# An antibody Fv against a Rhizobium DUF982 protein

The target is a DUF982 domain-containing protein from Rhizobium, possibly a single domain of it: MPELSPVPIKEISAQIHGVGGYKTVHTVADLAGILMSNNWPKKAGDPFFQRAIAACLTALEVQGQGEKARKAFVDAARKAGITVLPDDAVRH

Our starting Fv, with heavy chain (HC) and light chain (LC) each numbered sequentially: VH: EVQLVESGGDLVKPGGSLKLSCAASGFTFSSYTMSWVRQTPDKRLEWVATISGDGSSTYYPDTVKGRFTISRDNAKNTLYLQMSSLKSEDTAMYYCTRLIGLGTVTLNIFFYWGQGTSVTVSS VL: NIMMTQSPSSLAVSAGEKVTMNCKSSQSLYDTKDKLNKLAWYQQKPGQSPKLLIYWAAIRLSGVPDRFTGSGSGTDFTLTISSVQTEDLAVYYCHQNLRVDSTTFGGGTKLEIK

A model of the two together, with the target as the first chain:
Amino acid sequence: MPELSPVPIKEISAQIHGVGGYKTVHTVADLAGILMSNNWPKKAGDPFFQRAIAACLTALEVQGQGEKARKAFVDAARKAGITVLPDDAVRH
Amino acid sequence: EVQLVESGGDLVKPGGSLKLSCAASGFTFSSYTMSWVRQTPDKRLEWVATISGDGSSTYYPDTVKGRFTISRDNAKNTLYLQMSSLKSEDTAMYYCTRLIGLGTVTLNIFFYWGQGTSVTVSS
Amino acid sequence: NIMMTQSPSSLAVSAGEKVTMNCKSSQSLYDTKDKLNKLAWYQQKPGQSPKLLIYWAAIRLSGVPDRFTGSGSGTDFTLTISSVQTEDLAVYYCHQNLRVDSTTFGGGTKLEIK
């Protein structure tokens, strides 16, 4: 039975469960799930959230552009105060 | 390219029956929730029925519940609407629609629309 | 059922003007489970099928011009066209999609270009 392809991305861990509470994901479908979850702090009126959701939908519909959706997700997370790894990792 | 092509609209008498079809192409049909939406002569839009991708869940408003049955044949990429006990208020253009799939989540939002098939119920 | 009321029922403007149309619901469309307003906007040009423009109150579908802006929350929603073009002649419908088993449309706003 055919199913929607999740569209792969470079791994990302988002801190959506409080301090030390990271969720690690590998697909655009999973990014969309995080964006839609109750753990995402601000959605209405946030243009970064809007762009991230729109990029995820585009990627799933065209079955590509996963890294573009990942970039939009990182931008939205940073605006929302959500730490993302490895992208936000401190270098020593 | 997503395409939805409805057929089977006709003139029928009150109390009659009619089965509409929608041929789908350009996407993995079995992965998507589908709906029928109608537009009455006064241009109002009314949701009519929804069916999940695997056909396991169906939903109807009270106005058609018990009279209309939505179904799908995933091997033929075809959506159906069986209408019975038709009334004059069922006169409308009937559209086949595909909902948004966003990963494993379905949004109840009518993303793609066919061109419609016309049903007239008149004595 | 959630009743949807659109106003005005029709309006006529000159190209380049700003247009605002309203949609009110009889119940809040804010879904506390995902913190989203479950309101969509559709455009139907003469002789065509409806086309989705905006979902979750404010998210433009890819390919929809930036001049279209959705806003509002709860029970009060607005579609704004910042500089109307002649091709924007259409009927615009709002649509509440809070629950899969109870989804309704507004009566529409007809936009004409003088």

Every structure and binding outcome here is a computer prediction, and none has been measured.

## The loop around target K43 and the helix around E61

We begin with LC K35R and LC L36M, and the calculation is indifferent. In CDR-L1, K35 only grazes the target. Arginine hydrogen-bonds to target N38 and the backbone of N38, W40 and P41, but brings its positive charge near target K43, which may offset the gain. M36 rests against target K43 and F49, as leucine does.

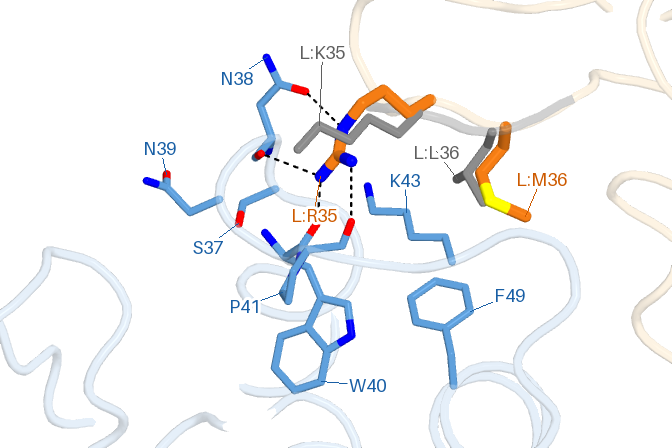
LC K35R and L36M beside target N38, K43 and F49, with old side chains gray, new ones orange and target residues blue. Throughout, dashed lines are the polar contacts of just the one model drawn; the text counts only contacts that most of the models share.

Next, HC R98K with LC S62V is strongly disfavored. Lysine keeps the salt bridge from CDR-H3 to target E61, and valine turns a glancing contact with target T58 into real packing. These contacts don't explain the drop, and we can't tell which swap causes it.

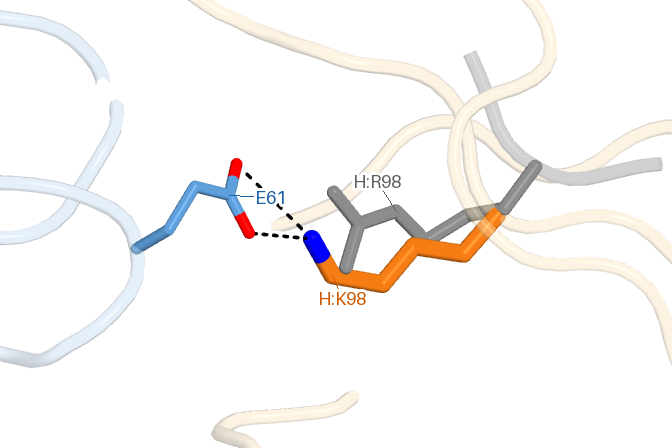
HC R98K opposite target E61.

HC V105I and LC D34Y leave the prediction about level. Isoleucine sits on target M36 just as valine does. Tyrosine keeps the backbone hydrogen bond to target K43 and also reaches that methionine. LC L36 joins it there while HC L102 lets go, so the packing seems merely redistributed.

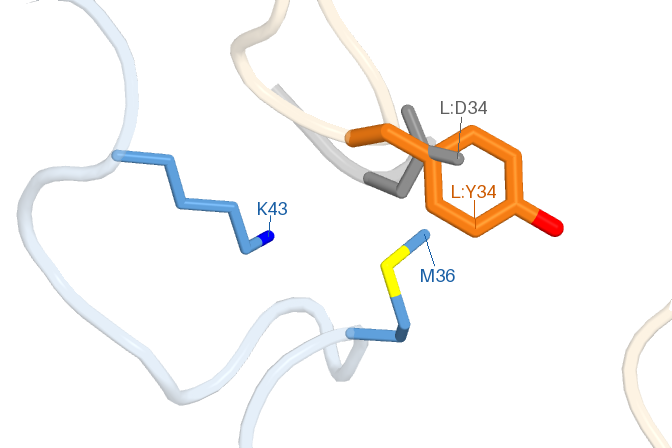
LC D34Y with target M36 and K43.

The calculation disfavors HC S31W with HC F111L. Serine skims the target's N-terminus, whereas tryptophan lies against target Q63, and the smaller leucine loses most of phenylalanine's contact with target E61. The whole pose shifts: HC L102 trades target A32, M36 and C56 for P6 and L60, perhaps a poorer seat.

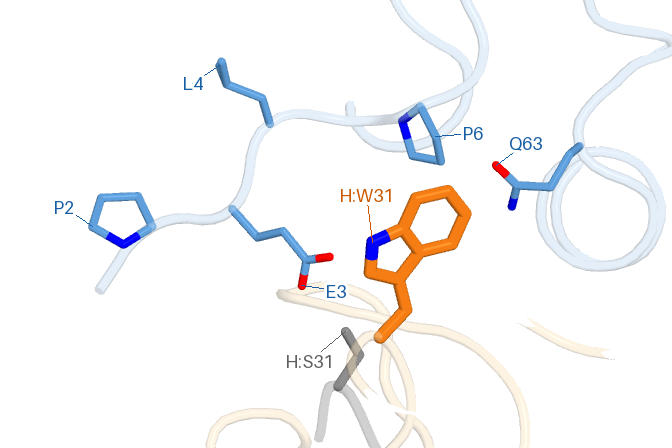
HC S31W among target P2, E3, L4, P6 and Q63.

HC L107S with LC K35H makes no appreciable difference. Serine gives up a marginal touch on target M36, while histidine packs and hydrogen-bonds with target N38. Nearby contacts come and go, and we keep the starting design as the parent sequence.

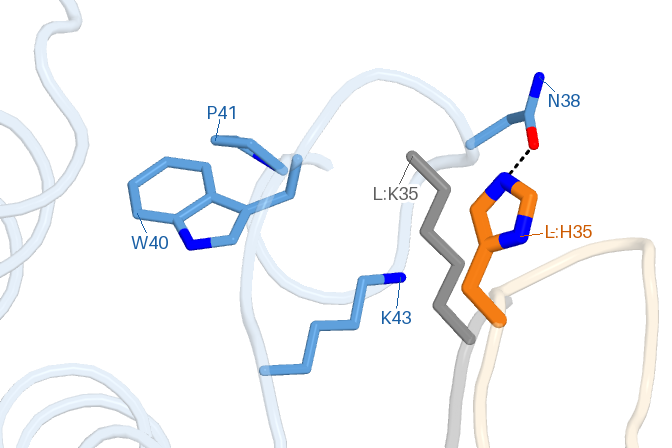
LC K35H near target N38, W40, P41 and K43.

## The helical face around target I53 and L57

Now pair LC K35R with LC Y55K, and the design is heavily disfavored. The model cannot place the antibody reliably, so we have no new contacts to read. R35 is tolerated in our first design, which points suspicion at Y55. This framework tyrosine covers target I53 and L57, and a charged lysine is probably a poor partner for those hydrophobic side chains.

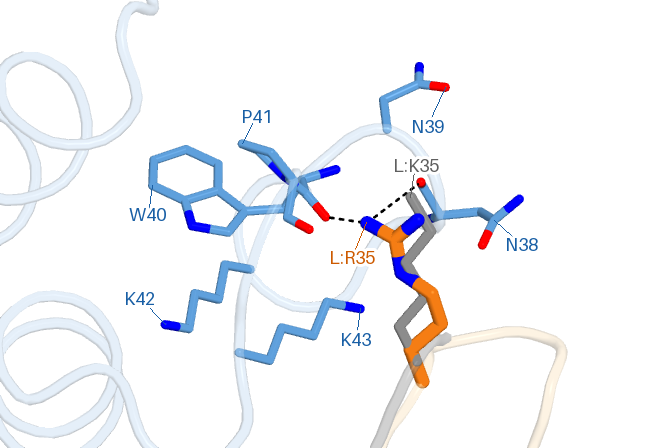
LC K35R and the target loop from N38 to K43.

HC F111T with LC L61A is also strongly disfavored. Threonine loses the packing on target E61, and alanine loses a light touch on target L57. LC Y55 and I59 both come off target I53 as well. Shrinking two side chains plausibly removes support for the hydrophobic patch.

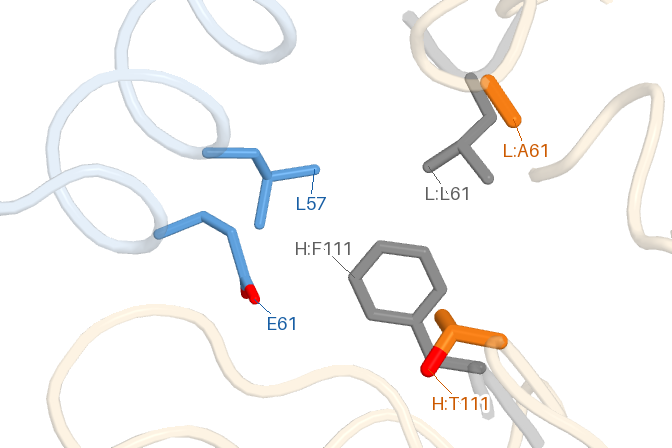
HC F111T and LC L61A with target L57 and E61.

The calculation disfavors HC I100L with HC F111V, though less severely. Leucine still meets target L57, but valine has no lasting contact where phenylalanine lies against target E61. Each smaller residue at HC 111 has accompanied a loss, which suggests the ring matters, although it never changes alone.

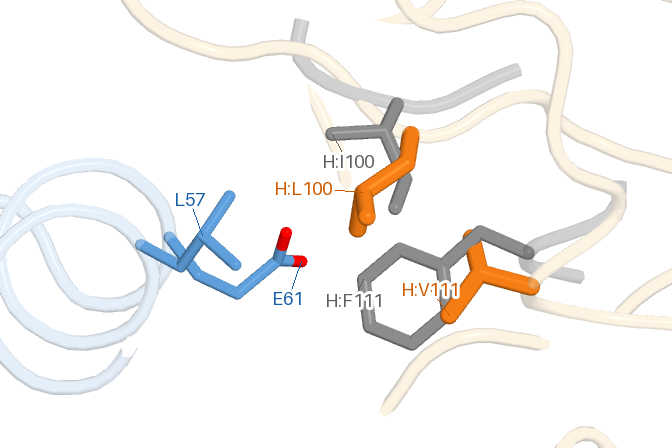
HC I100L and F111V facing target L57 and E61.

Then come LC L61I and LC N97D, and this design is favored. Isoleucine brushes target L57 much as leucine does, and neither residue at LC 97, in CDR-L3, holds a target contact. The gains appear elsewhere: LC K35 makes a backbone-to-backbone hydrogen bond with target A44, and LC I59 adds packing on target A54. The light chain may be settling more snugly, though we can't credit either swap individually. Both enter the parent sequence.

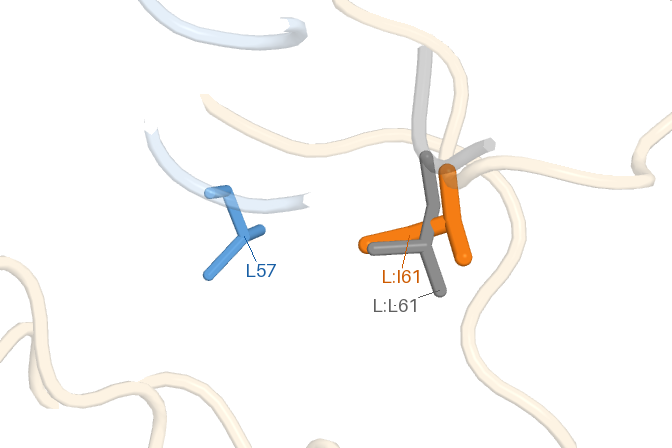
LC L61I next to target L57.

## The rim, from target L4 to the N38 loop

On that background, HC G101L with LC K33E is favored by the calculation. Glycine lies at the edge of target L57 and L60, and leucine extends that faint contact to target L4. Glutamate, like the lysine before it, just grazes target N38, and a hydrogen bond from HC Y112 to target E61 disappears. Leucine might fill spare room, and glutamate might suit a loop carrying target K42 and K43, but the contacts don't settle it. We carry both swaps forward in the parent sequence.

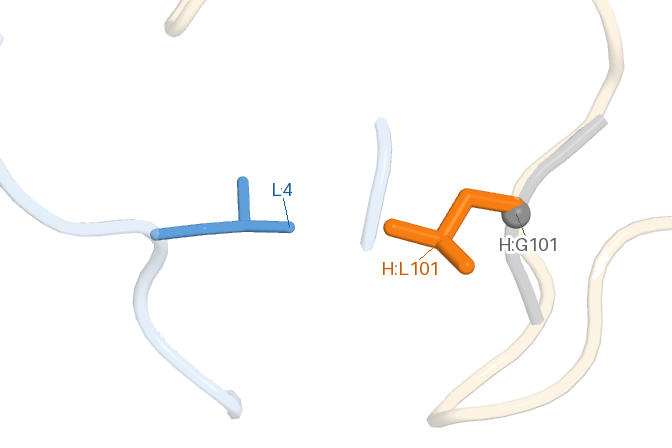
HC G101L near target L4.

HC S31A with HC V105I is neither favored nor disfavored. Alanine loosens the packing that serine now has on target L4. Isoleucine stays on target M36, and once again LC residues 34 and 36 gain contact with that methionine as HC L102 loses it.

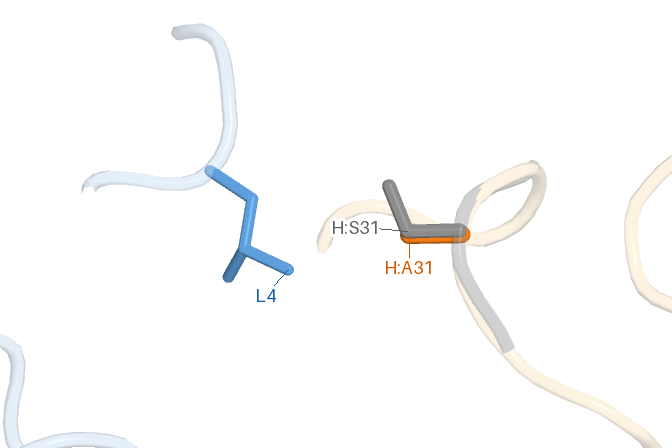
HC S31A beside target L4.

With LC K35R and LC T103Q, the prediction hardly moves. In place of lysine's light contacts, arginine hydrogen-bonds to the backbone of target N38, W40 and P41 and packs on K43, again putting like charges together. LC 103 has no stable target contact before or after.

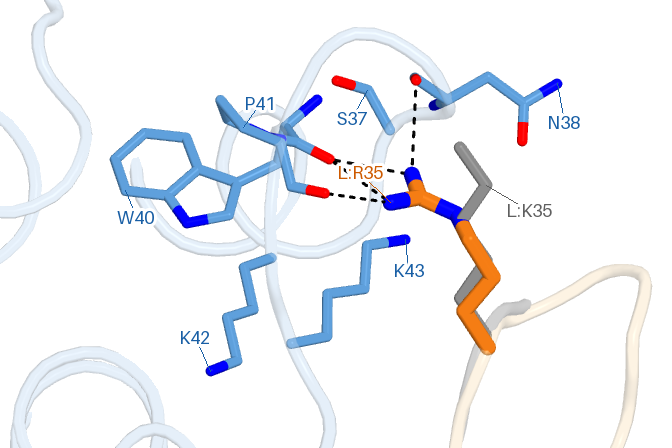
LC K35R along target N38, W40, P41 and K43.

HC T104Q with LC K35R also comes out even. Neither threonine nor glutamine engages the target, and arginine makes the same three backbone hydrogen bonds beside target K43. So extra hydrogen bonds on this loop need not improve predicted binding, and the parent sequence stands.

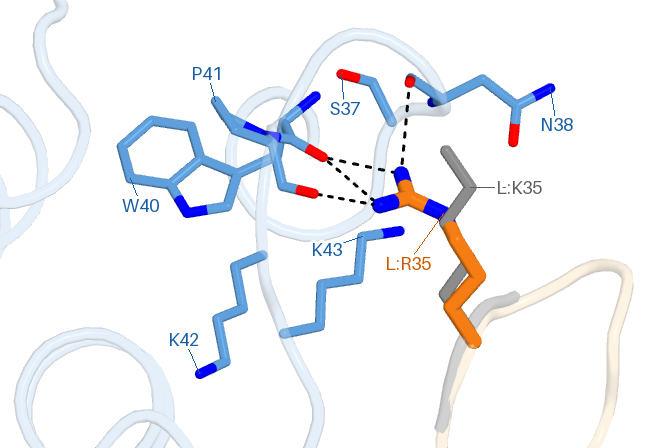
LC K35R with target S37, N38 and W40 through K43.

## Target L57, E61 and their neighbors

HC T28S with LC Y55R is sharply disfavored, and no dependable pose emerges. Threonine only skims the target's first residues, so its replacement looks the milder change. The likelier cause is, again, a positive charge replacing the ring over target I53 and L57.

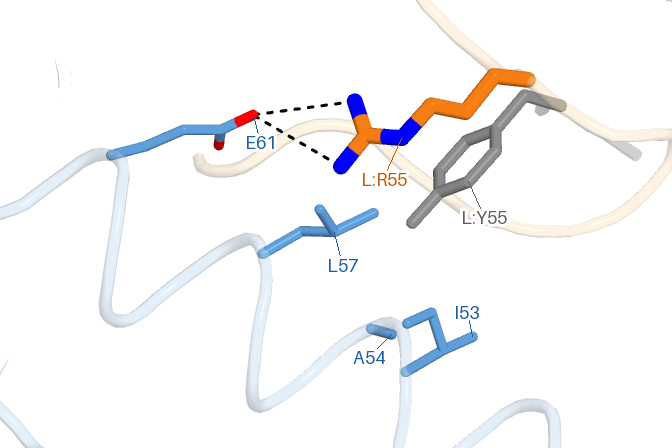
LC Y55R with target I53, A54, L57 and E61.

The calculation strongly disfavors HC I100Y with LC S62I. Tyrosine keeps the packing on target L57 and adds a hydrogen bond to its backbone, while isoleucine presses on target T58, which serine only brushes. HC Y112 and LC K35 gain hydrogen bonds too. But look at the center: HC L102 leaves target C56, HC V105 leaves M36, and LC Y55 leaves I53. The added bulk may be prying the hydrophobic surfaces apart.

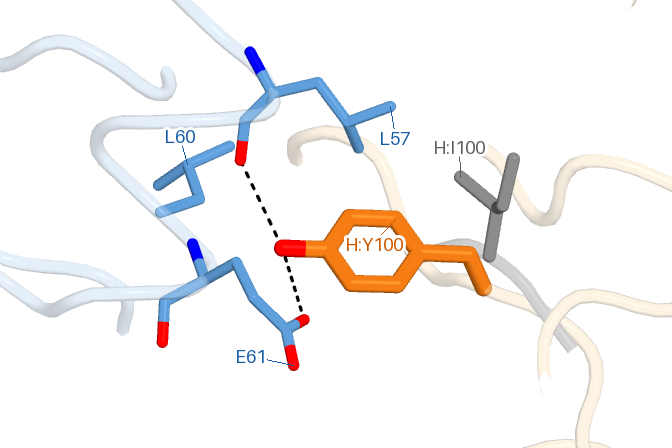
HC I100Y beside target L57, L60 and E61.

HC R98H with LC K35G is disfavored by a wide margin. Histidine, shorter and mostly uncharged, loses the salt bridge to target E61. Glycine gives up only a faint contact with target N38, though it may also loosen CDR-L1. The missing bridge is the more obvious suspect, but since the K98 design keeps it and still falls, charge alone may not suffice.

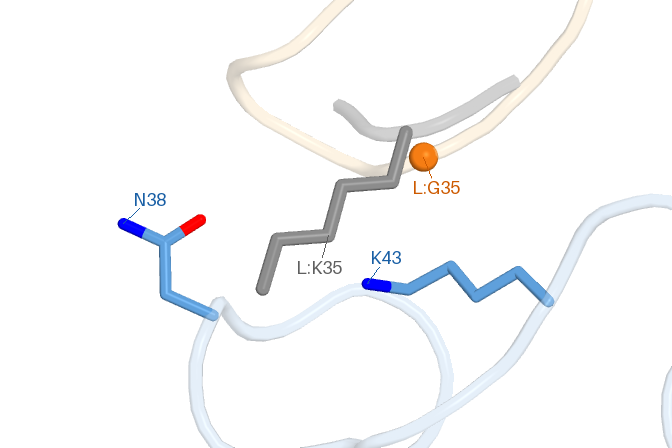
LC K35G near target N38 and K43.

HC R98Y with LC I61W is heavily disfavored, leaving the model without a trustworthy arrangement. Tyrosine cannot form arginine's salt bridge with target E61, and tryptophan may crowd the spot where isoleucine just reaches target L57. Either could be responsible.

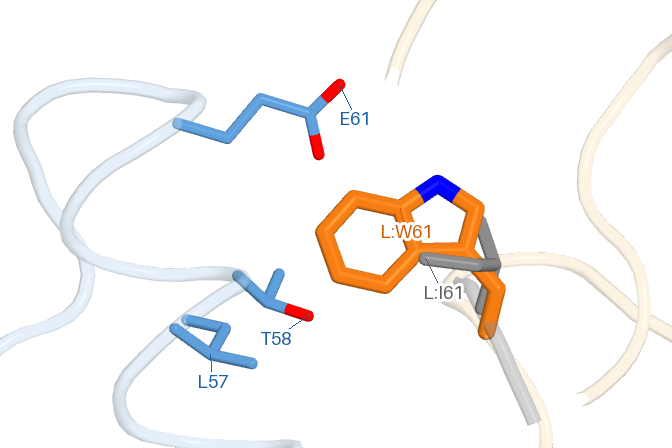
LC I61W with target L57, T58 and E61.

## The whole interface

The best design carries LC L61I, LC N97D, HC G101L and LC K33E. The calculation favors it strongly over the start and is confident in its interface.

Its sequence is: VH: EVQLVESGGDLVKPGGSLKLSCAASGFTFSSYTMSWVRQTPDKRLEWVATISGDGSSTYYPDTVKGRFTISRDNAKNTLYLQMSSLKSEDTAMYYCTRLILLGTVTLNIFFYWGQGTSVTVSS VL: NIMMTQSPSSLAVSAGEKVTMNCKSSQSLYDTEDKLNKLAWYQQKPGQSPKLLIYWAAIRISGVPDRFTGSGSGTDFTLTISSVQTEDLAVYYCHQDLRVDSTTFGGGTKLEIK

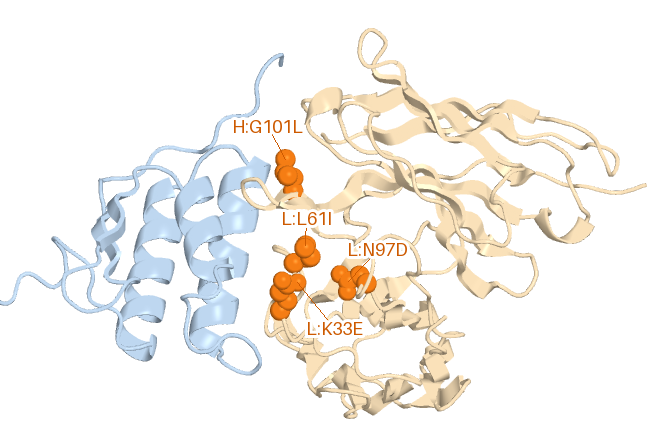
The final complex, with the target pale blue, the binder pale orange and the changed side chains as orange spheres.

So what does this target want? The predictions favor hydrophobic cover for its helical surface. HC L102 spans target A32, M36, I53, C56 and L57, flanked by the aliphatic HC I100 on L57 and HC V105, or isoleucine, on M36. The light chain supplies the rings of Y55 and W56, with I59 lying across target Q50, I53 and A54. At target E61, the favored arrangement is an arginine at HC 98 for the salt bridge and a phenylalanine at HC 111 for packing.

Toward the edges, HC S31 and Y32 meet target L4, LC D34 makes a backbone hydrogen bond to target K43, and LC L36 covers K43 and F49. These CDR-L1 positions tolerate some variation, but added contacts there bring no predicted gain. The improvements come from pairs of swaps that themselves touch the target lightly or not at all.

Bearing in mind that every swap comes with a partner, the predictions argue against replacing HC R98, shrinking HC F111 or putting a positive charge at LC 55. They also counsel caution with large rings at HC 31, HC 100 and LC 61, and with branched hydrophobic residues at LC 62. They favor keeping the central packing intact and making adjustments around it.